# Nanobody swaps at a loop and helix surface of MraZ

An aspartate on an exposed loop marks this site on MraZ, a transcriptional regulator from Planctomycetota. Near it lie an acidic helix and strands bearing leucine, tyrosine and proline.

Target sequence: MLLTGKYFRSLDDKGRTPLPKPLRDALGHPDRGLLYLAPGSDGSLTAYPEDTFATFADQLAQRSPTQQDVRDFGRLFYAQVQPVEIDRQGRIRIPSDLVQLAQLTKEIVLLGVRDHLEIWNVSRWENYLAEKSLRFDQIAENAFKNPLKEVNRSPDEVDVRPTQPR

Starting nanobody (VHH): QVQLVESGGALVQPGGSLRLSCAASGFNFAFRGMRWYRQAPGKEREWVAGIYPVGGITKYEDSVKGRFTISRDDARNTVYLQMNSLKPEDTAVYYCAKPDPKSSDPNAYYWGQGTQVTVSS

Here is the predicted structure of the unmutated complex.
């Protein structure tokens, strides 16, 4: 799964917004039509597909529970996770508390960020972009300087397939 | 190695009940969603039910809502499909499935071998 692109969308009075077809197609089967919404960084929302959320939860569970930062993050994060369905019209309904938290208006930006989506107030996204674009080369260099934590691989690699979904 | 093994398929009369089981191994079962699919002769494989990682969330295809129930037993690494009020159109091979998060194909699943359910008088 590879989620990319920037998409301007409208948010209606009930907090519903259509997902762009490229993002819906990248999510795959309709049975994967569940997203886990949570507060993101910089005042945005993050929407996790099922597999991304499960991988993140598994990685967190592998860390020592005696570390206070791990316990604090788990409590603060999981308490705010809200699952939402993609309806038959390809829309999601953003809960009102998350709409308020991210200061979403009738105009929003949806971002594909490799393995998750981000949902932004348009003005806040434009301000973020204006500020960070001036320093993009430095930001990119810093991102590749930090060592990646080695991640224990899930044993999910075997594909035994008598038939395929349509 | 991910392994999914279905059981419990049988010949039943219309209106009858049947419970399918799927024994899962080779991954951390408690953090992963599971699915039931079915394939009738001459038709494409279709999604039937799903159980998802958070809060025991379940979803059903419209034609089985109210008749079928998906559940899980994390202590036994097993997913169940309780099928009530069975109809001849429920006749199919039933597959247990798990999404493959490492595949570049967003439609990739690990599949079991399937178990035959036949509903006829």
């Amino acid at each position: 799964m590879l989620l990319t692109g920037k998409y301007f969308r409208s948010l209606d009075d009930k907090g519903r917004t259509p997902l762009p077809k490229p993002l819906r197609d990248a999510l795959g089967h309709p049975d994967r039509g569940l997203l886990y919404l949570a507060p993101g960084s910089d005042g945005s929302l993050t929407a996790y597909p099922e597999d991304t959320f499960a991988t993140f939860a598994d990685q967190l569970a592998q860390r020592s529970p005696t570390q206070q930062d791990v316990r604090d993050f788990g409590r603060l994060f999981y308490a705010q996770v809200q699952p939402v369905e993609i309806d038959r019209q390809g829309r999601i309904r953003i809960p009102s508390d998350l709409v308020q938290l991210a200061q979403l208006t009738k105009e929003i930006v949806l971002l594909g960020v490799r393995d998750h989506l981000e949902i932004w107030n348009v003005s806040r996204w434009e301000n973020y972009l204006a500020e960070k674009s001036l320093r993009f080369d430095q930001i990119a260099e810093n991102a590749f300087k930090n060592p990646l934590k080695e991640v224990n691989r899930s044993p999910d690699e075997v594909d035994v397939r008598p038939t395929q979904p349509r | 190695q991910v392994q999914l093994v279905e059981s419990g398929g049988a010949l039943v009369q219309p209106g009858g009940s049947l419970r399918l089981s799927c024994a899962a191994s080779g991954f951390n079962f408690a953090f992963r969603g599971m699915r039931w699919y079915r394939q009738a002769p001459g038709k494409e494989r279709e999604w039937v039910a799903g159980i998802y990682p958070v809060g025991g969330i379940t979803k059903y295809e419209d034609s089985v809502k109210g008749r079928f129930t998906i559940s899980r037993d994390d202590a036994r690494n097993t997913v169940y499909l309780q099928m009530n009020s069975l109809k001849p159109e429920d006749t199919a091979v039933y597959y247990c499935a798990k999404p493959d998060p490492k595949s570049s194909d967003p439609n990739a699943y690990y599949w079991g071998q399937g178990t035959q359910v036949t509903v006829s008088s």

All structures here are computed, so every effect on binding is a prediction, not a measurement. Numbering is sequential along each chain and follows no antibody scheme.

That aspartate is target D31, which initially meets binder R35, Y37, W47, Y52 and Y109. The binder's CDR1 loop lies along the helix, CDR2 covers the strands, and CDR3 reaches the target loop. Each variant is made from and compared with the template, the best design so far.

## Y52N

Predicted affinity falls sharply with Y52N. In CDR2, binder Y52 rests against target L34 and E50 and hydrogen bonds to the backbone of target D31. Asparagine is too short and polar to replace the ring's surface, a likely cause of the loss, although the variant has no reliable pose to inspect.

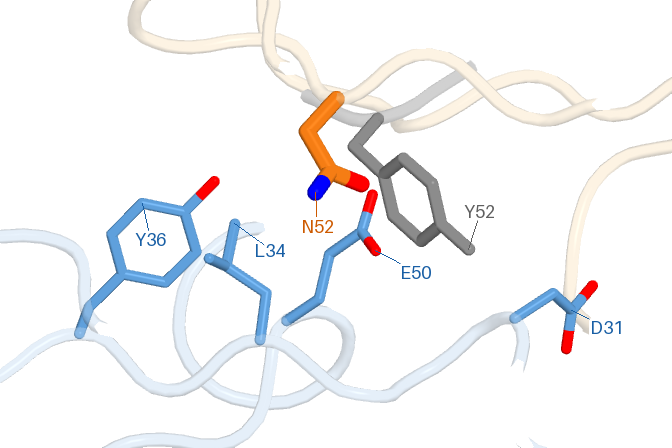
Y52N, with the old side chain in gray, the new one in orange and target D31, L34, Y36 and E50 in blue. These views use one predicted model apiece and draw its polar contacts as dashes; the description keeps to bonds found in a majority of the models.

## F31L/S104R

F31L/S104R leaves predicted affinity essentially unchanged. In CDR1, leucine keeps the phenylalanine's contact with target A57 but loses A61. In CDR3, serine only grazes target M1, and arginine does little more, brushing M1 and D156. Neither swap is kept.

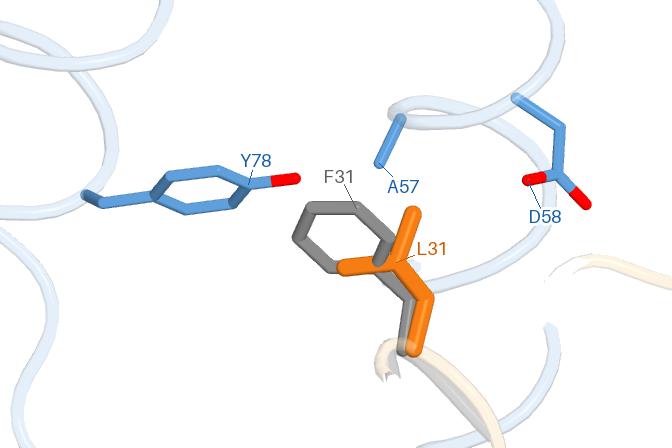
F31L near target A57, D58 and Y78, with the old binder laid onto the new pose.

## P53K

The calculation disfavors P53K. Binder P53 sits in CDR2 against target E50. Lysine could in principle pair with that acid, but no dependable pose emerges. Proline's compact, rigid ring may matter more to this loop than a complementary charge.

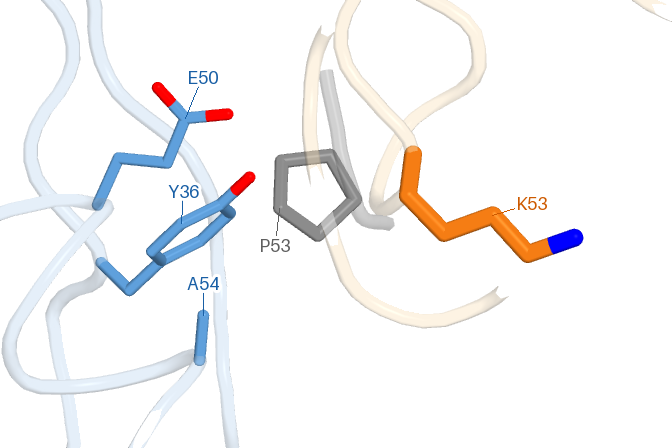
P53K beside target Y36, E50 and A54.

## F31N/Y52K

F31N/Y52K is predicted to diminish binding greatly. It removes the binder rings that cover target A57 and A61 on the helix and target L34 and E50 beneath CDR2. The variant cannot be placed with confidence. Lost packing is a plausible cause and agrees with Y52N, but each swap's share is unknown.

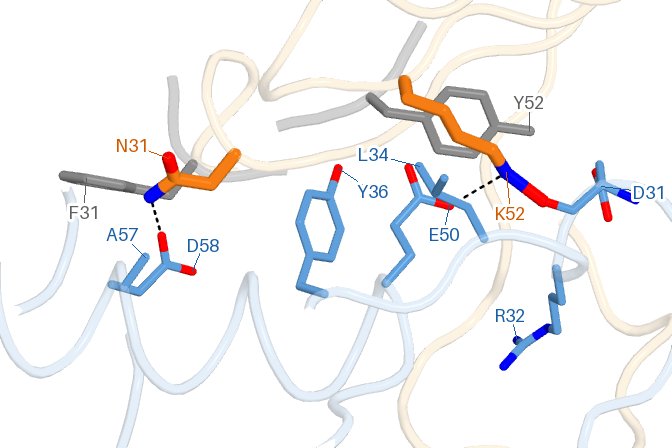
F31N/Y52K among target D31, L34, E50, A57 and D58.

## R32F/A108E

Predicted affinity is far lower for R32F/A108E. Binder R32 in CDR1 lies on target A54 and forms a salt bridge with target D58, which phenylalanine cannot do. Binder A108 in CDR3 hydrogen bonds through its backbone to target R32. Glutamate there may be unwelcome near an acidic site, but the pose is uncertain and either swap could be responsible.

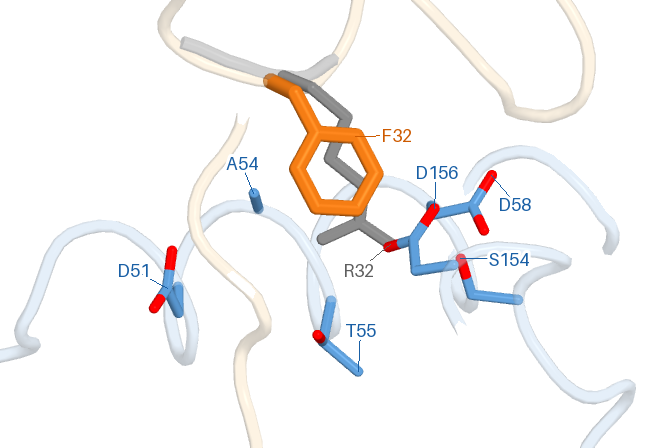
R32F near target A54, T55 and D58, with the variant laid onto the earlier design's pose.

## F27W

F27W lowers predicted affinity. Binder F27 in CDR1 has no consistent contact with MraZ, and the variant has no trustworthy pose, so contacts do not explain the result. The larger ring might disturb the shape of CDR1.

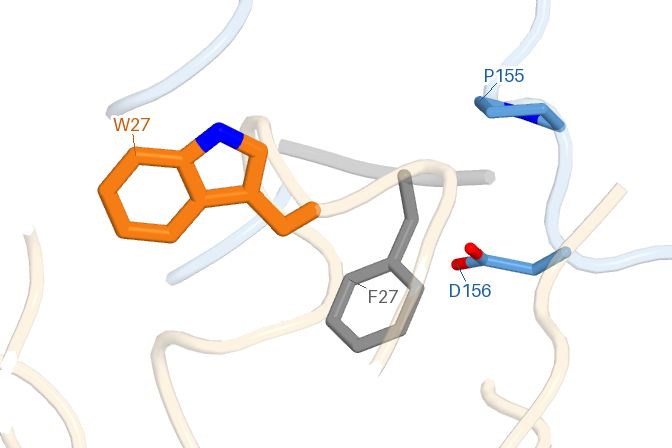
F27W with target P155 and D156, the variant overlaid on the earlier design's pose.

## R35M/S104A

R35M/S104A is strongly disfavored by the calculation. Binder R35, at the end of CDR1, forms salt bridges with target D31 and E50 and a hydrogen bond to the D31 backbone. Methionine offers length without charge, and no convincing complex results. Since binder S104 only skims target M1, the arginine's loss is the likelier cause, though this pair does not isolate it.

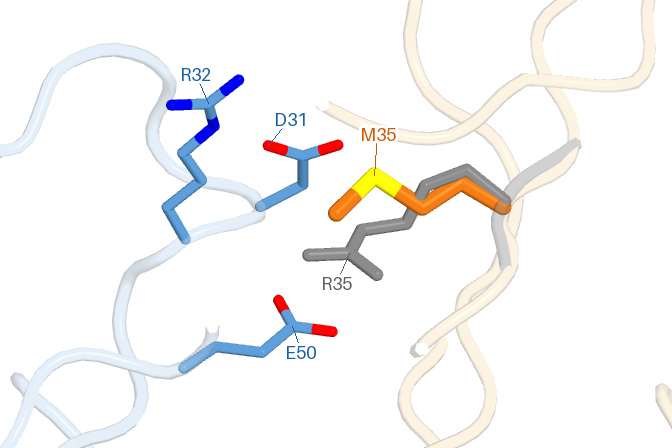
R35M facing target D31, R32 and E50, with the variant placed on the earlier design's pose.

## R32H

R32H is predicted to boost binding. Histidine keeps the contact with target A54 and trades the salt bridge to target D58 for packing and a hydrogen bond. The nanobody shifts, bringing binder F31 onto target Y78 and binder P53 onto target F53. Binder R35 loses its bond to the target D31 backbone, and binder D62 its salt bridge to target R88. A compact polar ring may let the loops settle better against the helix. This variant becomes the template.

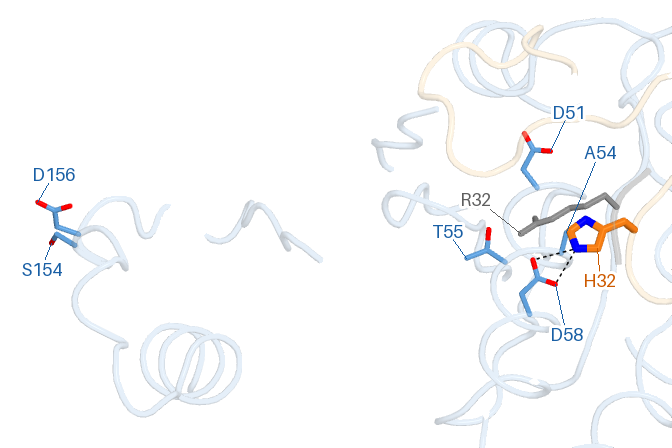
R32H against target D51, A54, T55 and D58.

## G55R/I57V

Predicted affinity rises with G55R/I57V, both in CDR2. Glycine hardly reaches target P83, whereas arginine lies against it and hydrogen bonds to the backbone of target V81. Valine preserves isoleucine's contacts with target L34 and P83. Binder R35 also regains its bond to the target D31 backbone, and binder W47 meets target H29. Fuller coverage of the strand may explain the gain, but neither swap is tested alone. Both carry forward.

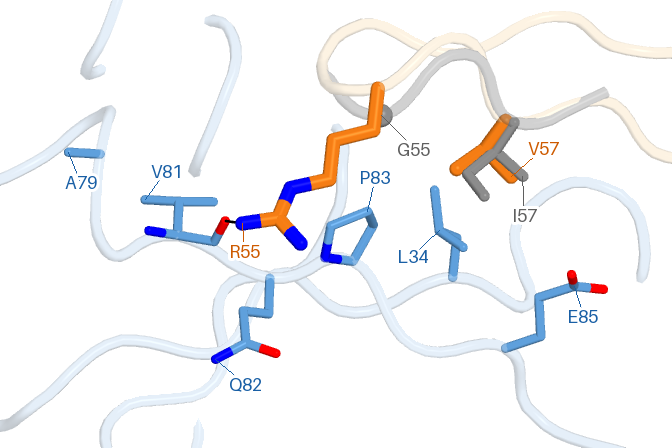
G55R/I57V over target L34, V81, Q82 and P83.

## P53A/D100T

With P53A/D100T, predicted affinity drops steeply. In this template, binder P53 touches target F53 and hydrogen bonds through its backbone to target Y36. Binder D100 in CDR3 is only marginally in contact with target R32 and D51. The variant's placement is unresolved. Alanine may loosen CDR2, consistent with P53K, but D100T could also contribute.

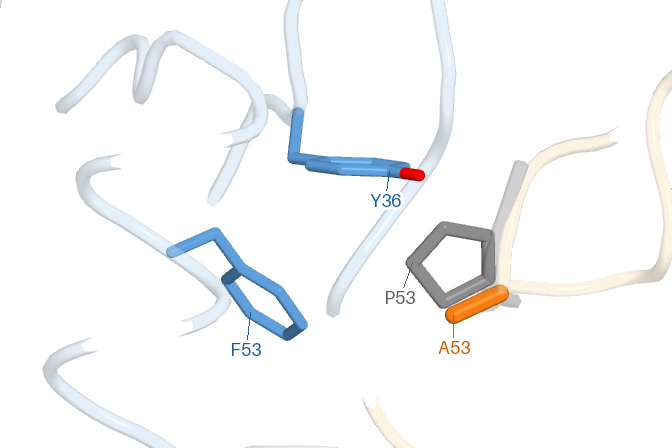
P53A next to target Y36 and F53.

## Y52F/P99R

Y52F/P99R is favored by the calculation. Phenylalanine gives up the hydrogen bond to the target D31 backbone but still covers target L34 and E50. In CDR3, proline scarcely touches MraZ, while arginine forms a salt bridge with target D51, despite approaching the like charge of target R32. Binder V54 gains target V81, and binder W47 moves from target H29 to P30. The new salt bridge plausibly helps, though the result belongs to the pair, and both swaps enter the template.

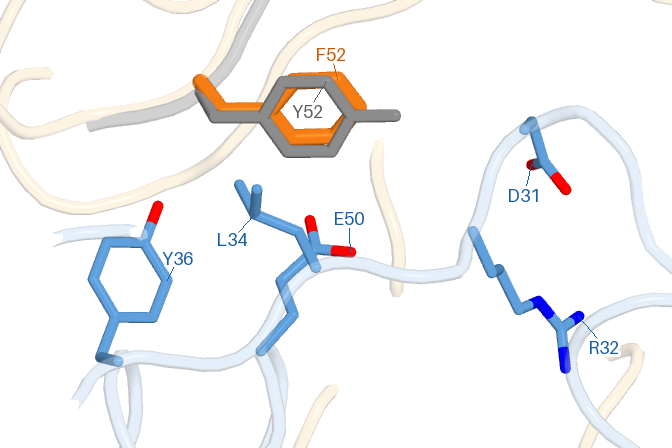
Y52F amid target D31, L34, Y36 and E50.

## R35N

R35N brings a large fall in predicted affinity. Asparagine makes no lasting target contact, so the salt bridges to target D31 and E50 disappear. The pose moves, and framework Y37 loses its hydrogen bond to target D31. New bonds from binder G33 to target E50 and binder R55 to target V81 evidently do not compensate. This position appears to need both reach and positive charge.

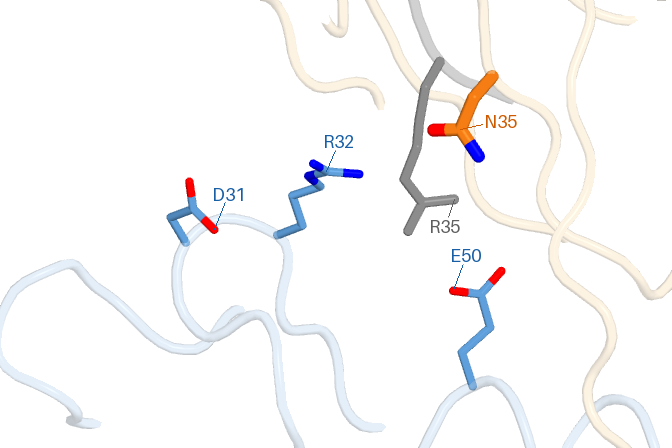
R35N opposite target D31, R32 and E50.

## R35A/P53M

The calculation heavily disfavors R35A/P53M. Alanine cannot bridge target D31 and E50, and methionine puts a flexible chain where proline meets target Y36 and F53. No reliable pose shows the new contacts, but the result agrees with the single swaps at both positions.

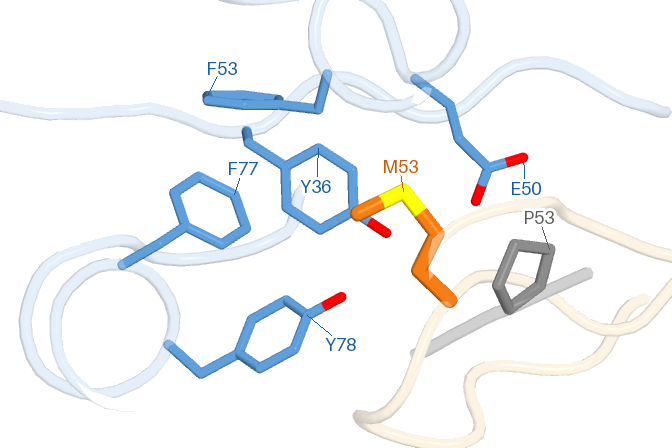
P53M near target Y36, E50, F53 and Y78.

## H32Y/P101S

Predicted affinity is lower with H32Y/P101S. Tyrosine retains histidine's contacts with target A54 and D58, including the hydrogen bond. In CDR3, serine keeps proline's contact with target D51 but loses A54. The nanobody repositions: binder F31 gains target A54, V70 and G74, while binder R35 and Y37 lose hydrogen bonds to target D31. Either swap might be drawing the binder off the target loop.

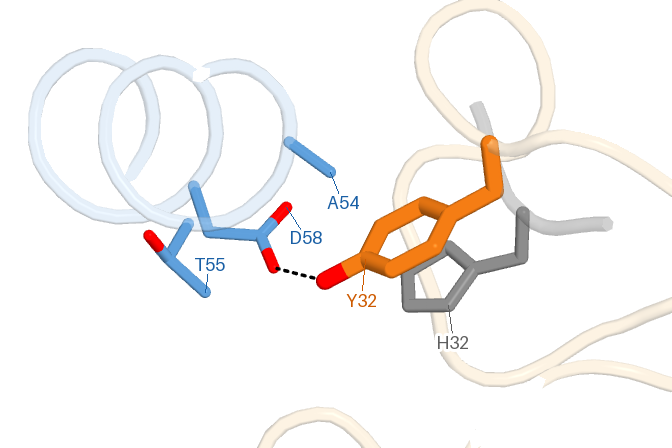
H32Y alongside target A54, T55 and D58.

## N28H/F52Y

Predicted affinity holds about level with N28H/F52Y. In CDR1, histidine rests on target A61, which asparagine only brushes. Tyrosine restores the hydrogen bond to the target D31 backbone and keeps the ring's packing. The hydroxyl therefore seems dispensable, unless the two swaps offset each other. The template is retained.

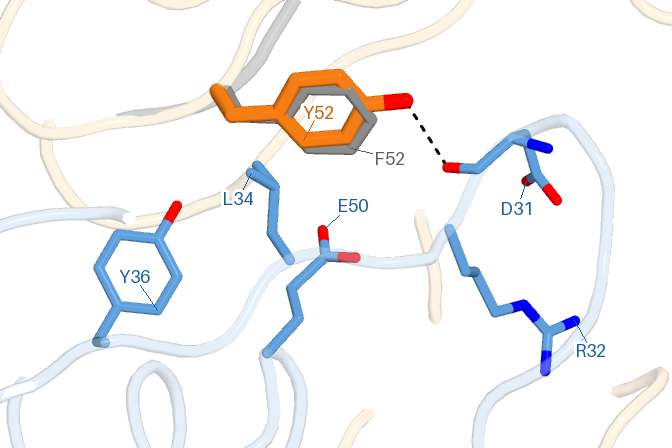
F52Y with target D31, L34, Y36 and E50.

## R32H/Y52F/G55R/I57V/P99R

The best design overall combines these swaps. Its predicted affinity is far higher than that of the start, and its interface is modeled with confidence.

Final sequence: QVQLVESGGALVQPGGSLRLSCAASGFNFAFHGMRWYRQAPGKEREWVAGIFPVRGVTKYEDSVKGRFTISRDDARNTVYLQMNSLKPEDTAVYYCAKRDPKSSDPNAYYWGQGTQVTVSS

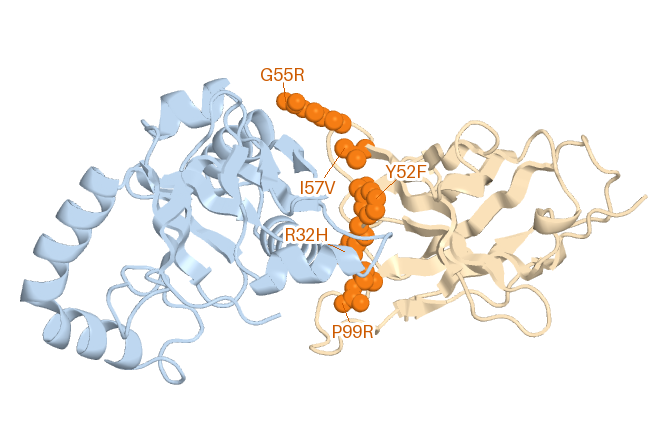
The final complex, with MraZ in pale blue, the nanobody in pale orange and side chains that differ from the start as orange spheres.

## What MraZ asks of a binder

The predictions favor long, positive side chains facing the target's acids. Binder R35 spans target D31 and E50, supported by hydrogen bonds from binder Y37 and Y109 to D31. Binder R99 pairs with target D51, though its evidence comes from a double swap.

In CDR2, they favor an aromatic ring at 52, with or without a hydroxyl, over target L34 and E50, and proline at 53 against target F53. Binder V54, R55 and V57 surround target P83, with R55 ending up against Q82 as well. Along the helix, compact, polar histidine is preferred at binder 32, while binder 31 appears to accept either phenylalanine or leucine.

The calculations argue against shortening or neutralizing binder R35, putting a nonaromatic polar residue at 52, replacing P53 or enlarging F27. They also suggest that extra contacts elsewhere are a poor trade for the hydrogen bonds around target D31.